Interviewer: The target is a GrdX family protein from Catonella: MKKKEVLIVTNNPLVKEKIGDSYNIDFIDGGIQDVMEKLRDMIHKGSKLLTHPLSGSVKPGQTPYKSVMIHVVEGNVDADSLLMIEDAIDNCKKFVKRVDEFREGTDEDKRFIDFTLISSGIESFEALK

The starting minibinder is: RTIREYLPEEFGRPVTKIVFNKDEDRTAGRVWIEDEDDIVYALIEEDGTMSYFYNGVKREVKQ

Co-folded model of the target and the binder:
């Protein structure tokens, strides 16, 4: 699997800043639900998740940021990817929350945490080669 | 005190796994606690100040 076939779909500007020179970034100007819906569209065209969209046990209502690594390919729908993304979307709908309103001054912290989660996923992906 | 020493006392249960990632002078830690479904996210600042997130809420680590 070539690096150019990997895409990181993210709404986190820190991920775009830190990783964008190394991996293709699809930056979504929106919330977690917008990230999940983009991934679902790609999965329906045959792309395959490389990281779990709910990885790190961070619930949708606890952070405004999400980053997911996906293998961009066309073909038949990958059943595992479809199940994972539909479950993630269902969870987002249940936990519609405006985290920013409760936790002023923690936005940079949450950007950093999300960045470390996707960095860990990248490390694991690269170690499999 | 370190994160590995503080959190078991705070939660009343042992830490079962920690994974740290450092970027520049800031470190984040994913901390698994026994019988806890949610991961605790620790933050260690350049000056050594420590905090953690549990259920989306930031708390300070008391020295």
């Amino acid at each position: 699997m070539k690096k150019k076939e990997v895409l990181i779909v993210t709404n986190n500007p820190l991920v775009k800043e830190k990783i964008g020179d190394s991996y293709n970034i699809d930056f979504i100007d929106g919330g977690i639900q917008d990230v999940m819906e983009k991934l679902r569209d790609m999965i329906h065209k045959g792309s395959k998740l490389l990281t779990h969209p709910l990885s790190g046990s961070v619930k949708p209502g606890q952070t405004p940021y999400k980053s997911v690594m996906i293998h961009v390919v066309e073909g038949n729908v990958d059943a595992d990817s479809l199940l994972m993304i539909e479950d993630a979307i269902d969870n987002c709908k249940k936990f519609v929350k405006r985290v920013d309103e409760f936790r002023e001054g923690t936005d940079e912290d949450k950007r950093f945490i999300d960045f470390t989660l996707i960095s860990s996923g990248i490390e694991s992906f690269e170690a499999l080669k | 005190r370190t994160i590995r020493e503080y959190l078991p006392e705070e939660f009343g249960r042992p830490v079962t796994k920690i994974v740290f990632n450092k970027d520049e002078d800031r470190t984040a830690g994913r901390v698994w606690i026994e019988d806890e479904d949610d991961i605790v996210y620790a933050l260690i600042e350049e000056d050594g100040t420590m905090s953690y997130f549990y259920n989306g809420v930031k708390r300070e680590v008391k020295q």

Designer: All structures and binding changes here are computed, not measured in the lab.

Interviewer: Is a mutant with alanine in place of the binder's Arg30 worth pursuing?

Designer: No, it is predicted to bind far worse, with no reliable placement on the target. From the second strand, arginine touches target Leu117 and hydrogen-bonds to Ser120. Alanine is probably too short to reach across.

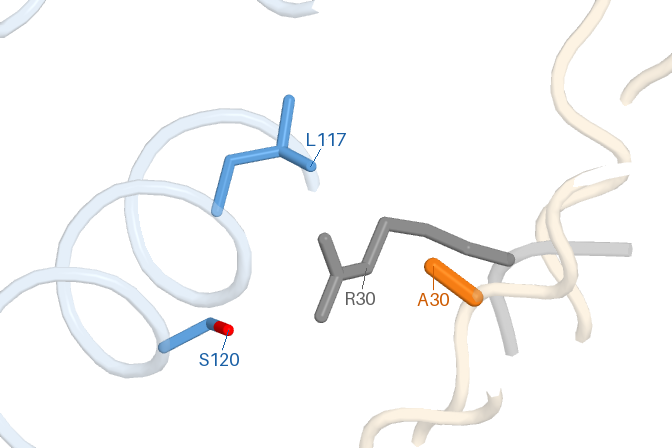
Alanine in place of Arg30 near Leu117 and Ser120, with the old side chain gray, the new orange and target residues blue. Only one of the repeated predictions is pictured each time, with dashes for its possible hydrogen bonds; a bond that most other predictions lack is treated as absent in the text.

Interviewer: Do arginine in place of Asn21 and leucine in place of Ala28 leave binding better or worse?

Designer: Better, by prediction, so this mutant becomes the reference. On the first strand, Arg21 keeps the contact with target Thr116, adds Ser119 and forms a salt bridge with Glu123. On the second, Leu28 trades target Phe112 for Ile113 while keeping Thr116. Either larger side chain may offset the losses elsewhere, including Arg30's hydrogen bond.

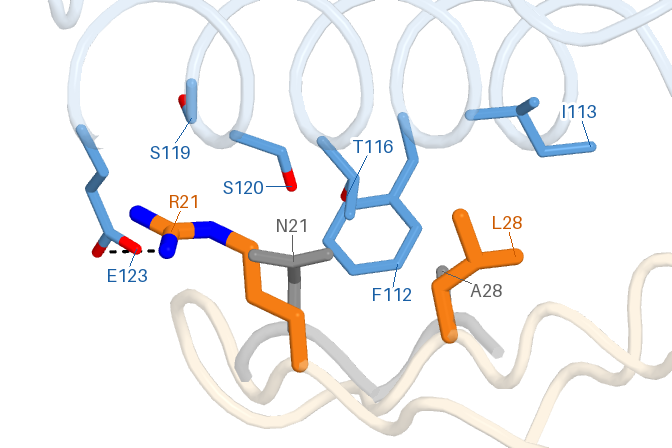
Arg21 and Leu28 with target Ile113, Thr116, Ser119 and Glu123.

Interviewer: What's the verdict on alanine in place of Pro8, asparagine in place of Arg21, tyrosine in place of Asp23 and valine in place of Leu28?

Designer: Unfavourable, with much weaker predicted binding. Asn21 loses the salt bridge and only grazes target Thr116. First-strand Tyr23 adds target Lys18 and Val28 adds Phe112, while helical position 8 makes no lasting contact. Shortening position 21 may hurt, but no mutation is isolated.

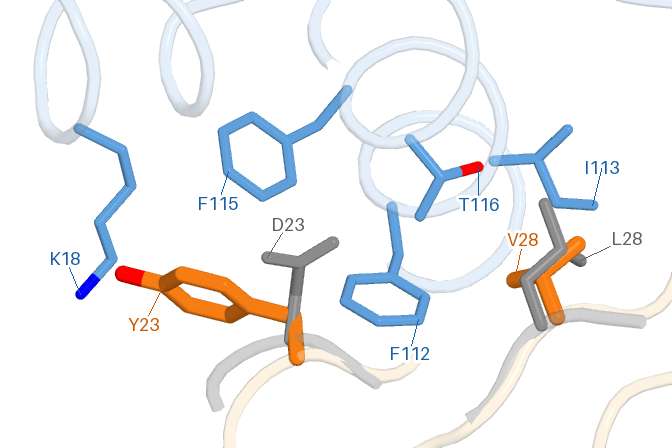
Tyr23 and Val28 with target Lys18, Phe112, Ile113 and Phe115.

Interviewer: Predict the consequence of tyrosine in place of Asp38 and alanine in place of Gly56.

Designer: Probably far weaker engagement, with no dependable complex. Both are binder loop residues: Asp38 brushes target Ser57 and Lys59, and Gly56 makes a backbone hydrogen bond to target Lys110. Losing the negative charge or glycine's backbone freedom could be responsible.

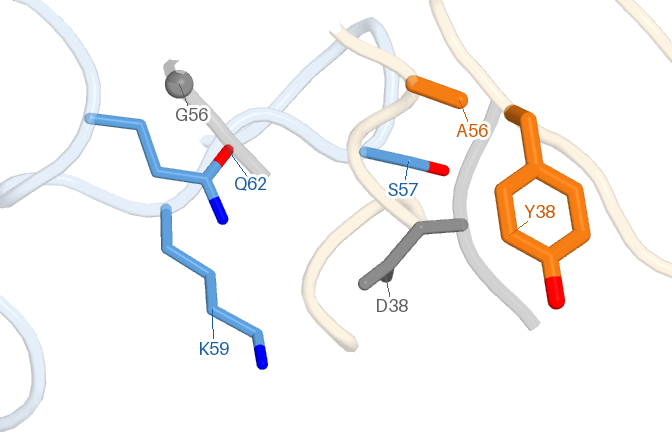
Ala56 and Tyr38 laid onto the reference pose near target Ser57, Lys59 and Gln62.

Interviewer: Is binding preserved, improved or reduced with isoleucine in place of Arg26, tyrosine in place of Leu43, and histidine in place of both Asn55 and Lys58?

Designer: Greatly reduced in the prediction, which finds no trustworthy arrangement. Arg26 and Lys58, on the second and fifth strands, both form salt bridges with target Asp109, and these mutations remove both positive charges. Tyrosine might also crowd third-strand Leu43's place against target Asp109 and Phe112. Loop residue Asn55 only skims target Gln62.

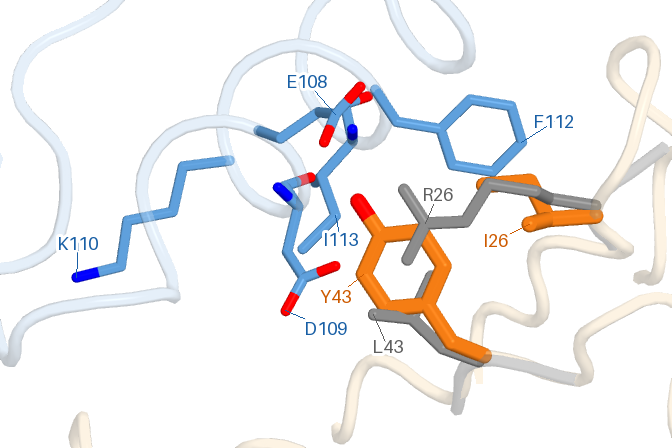
Tyr43 and Ile26 laid onto the reference pose near target Asp109, Phe112 and Ile113.

Interviewer: With valine in place of Ile39, is binding tightened or loosened?

Designer: Seemingly neither in the prediction, so the reference stays. Both side chains reach from a binder loop to target Ser57, suggesting that isoleucine's extra carbon is dispensable.

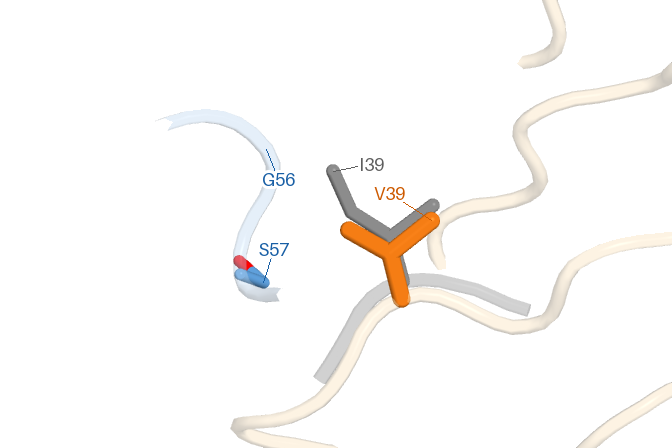
Valine in place of Ile39 beside target Gly56 and Ser57.

Interviewer: Is leucine in place of Glu24 worth pursuing?

Designer: Yes, it is predicted to bind better and becomes the reference. This loop residue gives up a salt bridge to target Lys18 but still lies against that lysine, and now meets Leu14 and Phe115. Covering a nonpolar patch seems more valuable here than pairing charges.

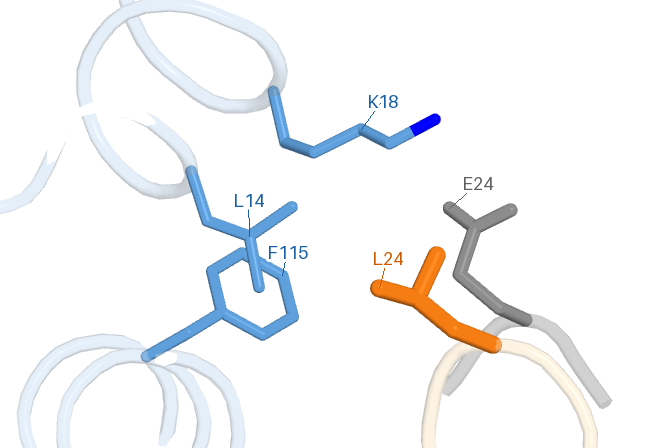
Leucine in place of Glu24 with target Leu14, Lys18 and Phe115.

Interviewer: Better or worse with leucine in place of Arg21, glutamate in place of Asp23, valine in place of Ile39 and leucine in place of Tyr41?

Designer: Better in the prediction, and all four carry forward. Leu21 retains target Thr116 and Ser120 without the salt bridge. Glu23 adds target Thr116 to Phe112 and Phe115, though it sits near the like-charged Glu123. Val39 keeps target Ser57. Third-strand Leu41 keeps target Ile113 but loses tyrosine's hydrogen bonds to the backbone of target Gly56 and Val58.

Meanwhile Leu28 picks up target Leu117, and Arg30 leaves it and hydrogen-bonds to Ser57. This repacking may help, but no single mutation earns the credit.

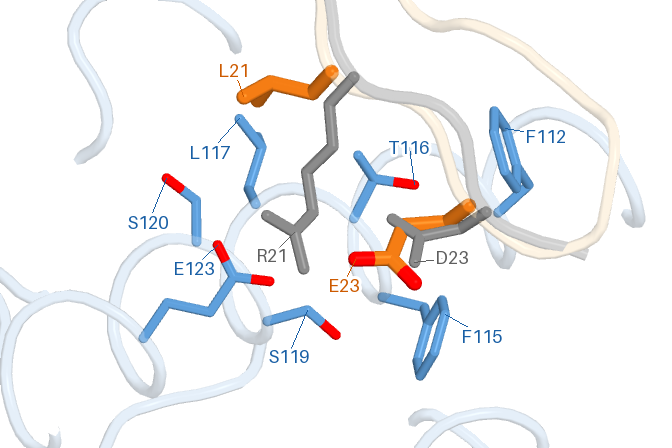
Glu23 and Leu21 with target Phe112, Phe115, Thr116, Ser120 and Glu123.

Interviewer: What's the verdict on isoleucine in place of both Leu28 and Leu41?

Designer: Unfavourable, with weaker predicted binding. Ile41 still meets target Ile113, but Ile28 trades Leu117 for Phe112, and Leu21 loses target Thr116 and Ser120. Branching closer to the backbone may change how the sheet sits on the target helix.

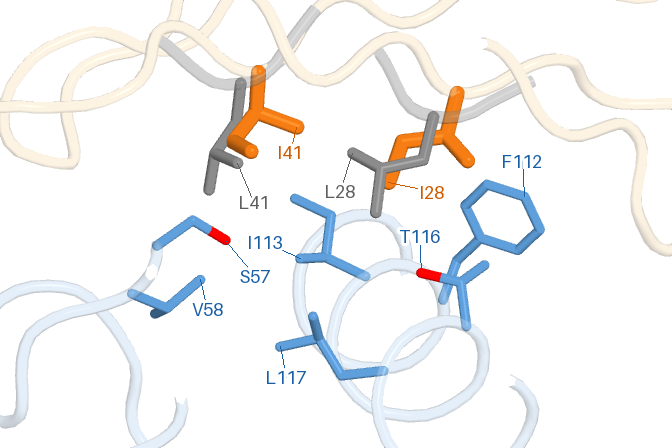
Ile28 and Ile41 with target Phe112, Ile113, Thr116 and Leu117.

Interviewer: What should lysine in place of Phe53 do to engagement?

Designer: Probably weaken it severely, as no convincing complex emerges. The fourth-strand ring rests against target Thr106, Asp109, Lys110 and Ile113. A flexible, charged chain presumably cannot replace that broad nonpolar surface, even with an aspartate nearby.

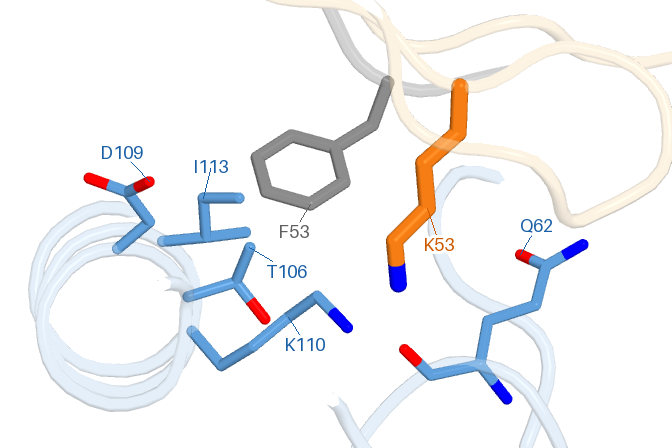
Lysine in place of Phe53, laid onto the reference pose near target Thr106, Asp109, Lys110 and Ile113.

Interviewer: Is binding preserved, improved or reduced with alanine in place of Val39 and threonine in place of Asn55?

Designer: Sharply reduced in the prediction, leaving the binder's position uncertain. Val39 leans on target Ser57, whereas Asn55 hardly reaches Gln62. Alanine may be too small, or threonine may disturb its loop; this mutant cannot separate them.

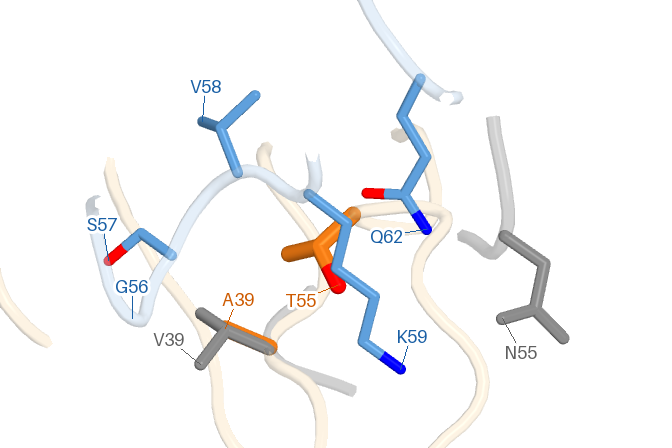
Thr55 and Ala39 laid onto the reference pose near target Ser57 and Gln62.

Interviewer: Tightened or loosened with proline in place of Trp32 and isoleucine in place of Phe53?

Designer: Greatly loosened, by the look of the prediction, with no reliable docking. Trp32 has no persistent target contact, but proline could disrupt the second strand. Isoleucine also removes the ring beside target Lys110 and Ile113. Either could explain it.

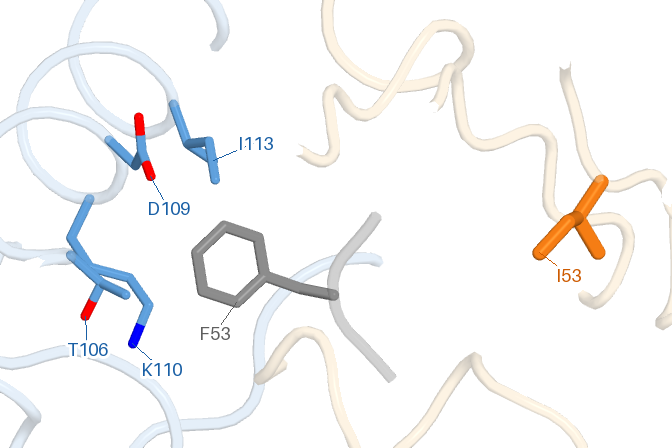
Isoleucine in place of Phe53, laid onto the reference pose near target Lys110 and Ile113.

Interviewer: Are phenylalanine in place of Leu24 and tyrosine in place of Leu41 worth pursuing?

Designer: No, the mutant is predicted to bind worse. Phe24 adds target Phe112, and Tyr41 adds Val58, Leu117 and a hydrogen bond to the target's Gly56 backbone. Arg30 loses its bond to target Ser57, but contacts are mostly gained, so they don't explain the decline.

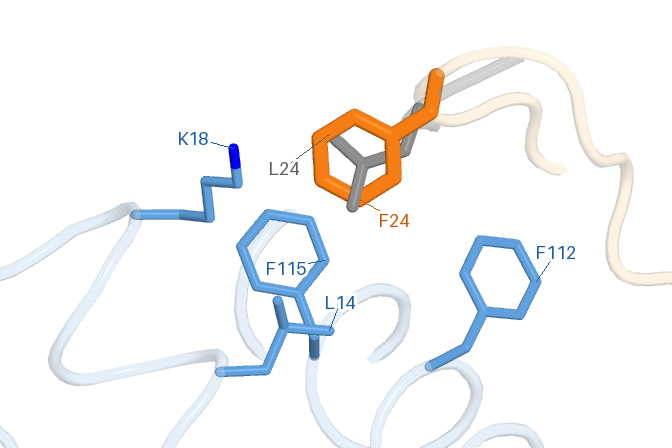
Phenylalanine in place of Leu24 with target Leu14, Lys18, Phe112 and Phe115.

Interviewer: Better or worse with aspartate in place of Arg26 and leucine in place of Lys58?

Designer: Far worse in the prediction, with no credible complex. Both partners of target Asp109 disappear, and Asp26 would probably repel it. The original residues also lie against target Phe112 and Thr106, respectively.

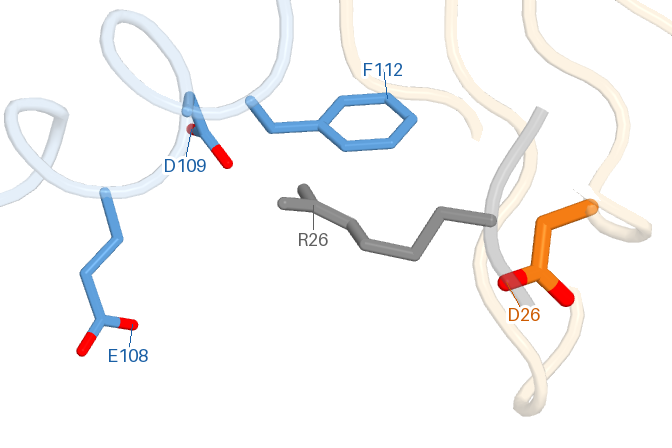
Aspartate in place of Arg26, laid onto the reference pose near target Glu108, Asp109 and Phe112.

Interviewer: What's the verdict on proline in place of Glu23, glutamate in place of Leu24, tyrosine in place of Asp38 and serine in place of Val39?

Designer: Very unfavourable for predicted binding, and the placement is unreliable. Proline may distort the first strand, positions 24 and 39 turn polar, and Asp38's salt bridge with target Lys59 cannot form. Their individual costs are unknown.

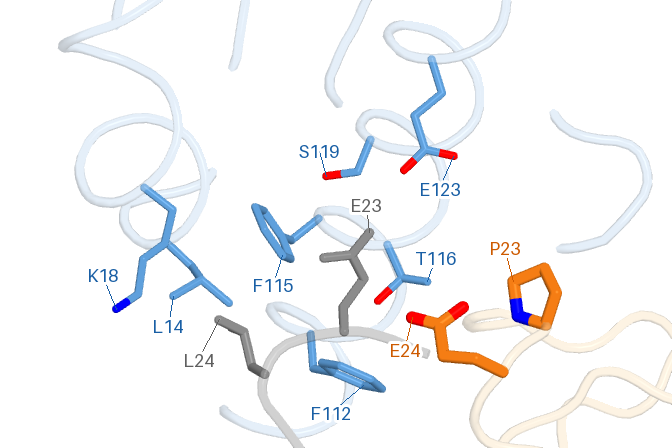
Pro23 and Glu24 laid onto the reference pose near target Leu14, Lys18, Phe112 and Phe115.

Interviewer: Predict the consequence of aspartate in place of both Glu23 and Leu24, leucine in place of Thr27 and isoleucine in place of Phe53.

Designer: Probably much weaker engagement, with no well-defined complex. Asp23 is tolerated in earlier references, and second-strand Thr27 scarcely meets target Phe112. Likelier causes are a charge facing target Leu14 and Phe115, and the loss of the binder's Phe53 ring.

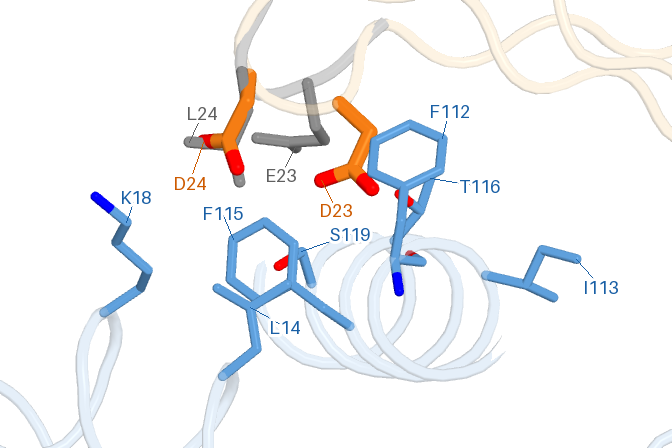
Asp23 and Asp24 laid onto the reference pose near target Leu14, Lys18, Phe112 and Phe115.

Interviewer: Is binding preserved, improved or reduced with only alanine in place of Val39?

Designer: Greatly reduced in the prediction. Alanine only just reaches target Ser57, where valine and isoleucine both sit against it, so this position seems to need some bulk. This mutation alone could account for the earlier result with Thr55.

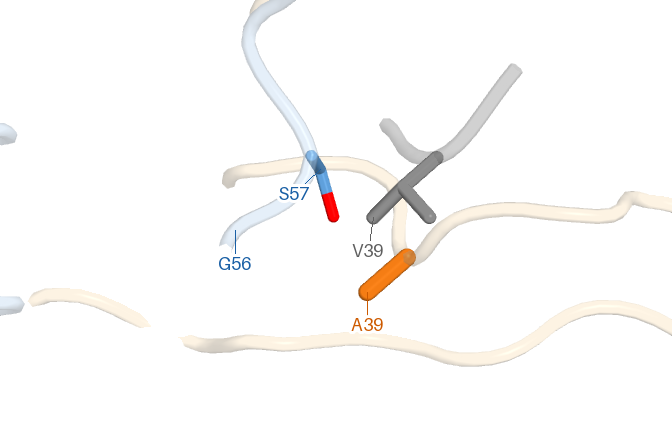
Alanine in place of Val39 beside target Gly56 and Ser57.

Interviewer: Which design comes out best?

Designer: The reference carrying Leu21, Glu23, Leu24, Leu28, Val39 and Leu41. It is predicted to bind far better than the start, with a confidently modelled interface. Its sequence is: RTIREYLPEEFGRPVTKIVFLKELDRTLGRVWIEDEDDVVLALIEEDGTMSYFYNGVKREVKQ

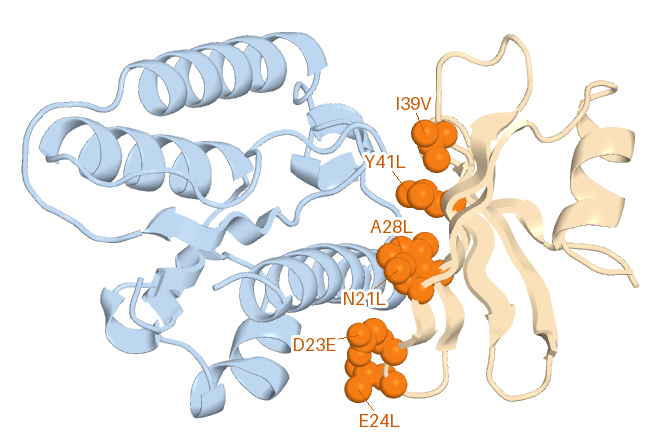
The final complex, with the target pale blue, the binder pale orange and side chains that differ from the start as orange spheres.

Interviewer: What does this target want from a binder?

Designer: The predictions favor a nonpolar sheet face against the target helix bearing Ile113, Thr116 and Leu117, with leucines at binder positions 21, 28, 41 and 43 and an aromatic ring at 53. They favor leucine at 24 against target Leu14 and Phe115, and valine or isoleucine at 39 against target Ser57.

Among polar residues, they favor keeping Arg30, positive Arg26 and Lys58 beside target Asp109, and Asp38 beside target Lys59. Support is most direct for positions 24, 30, 39 and 53, which are mutated singly.

They disfavor alanine at 30 or 39 and lysine at 53. From combined mutations only, they also disfavor strand prolines, losing Asp109's positive partners, paired isoleucines at 28 and 41, and paired aromatics at 24 and 41.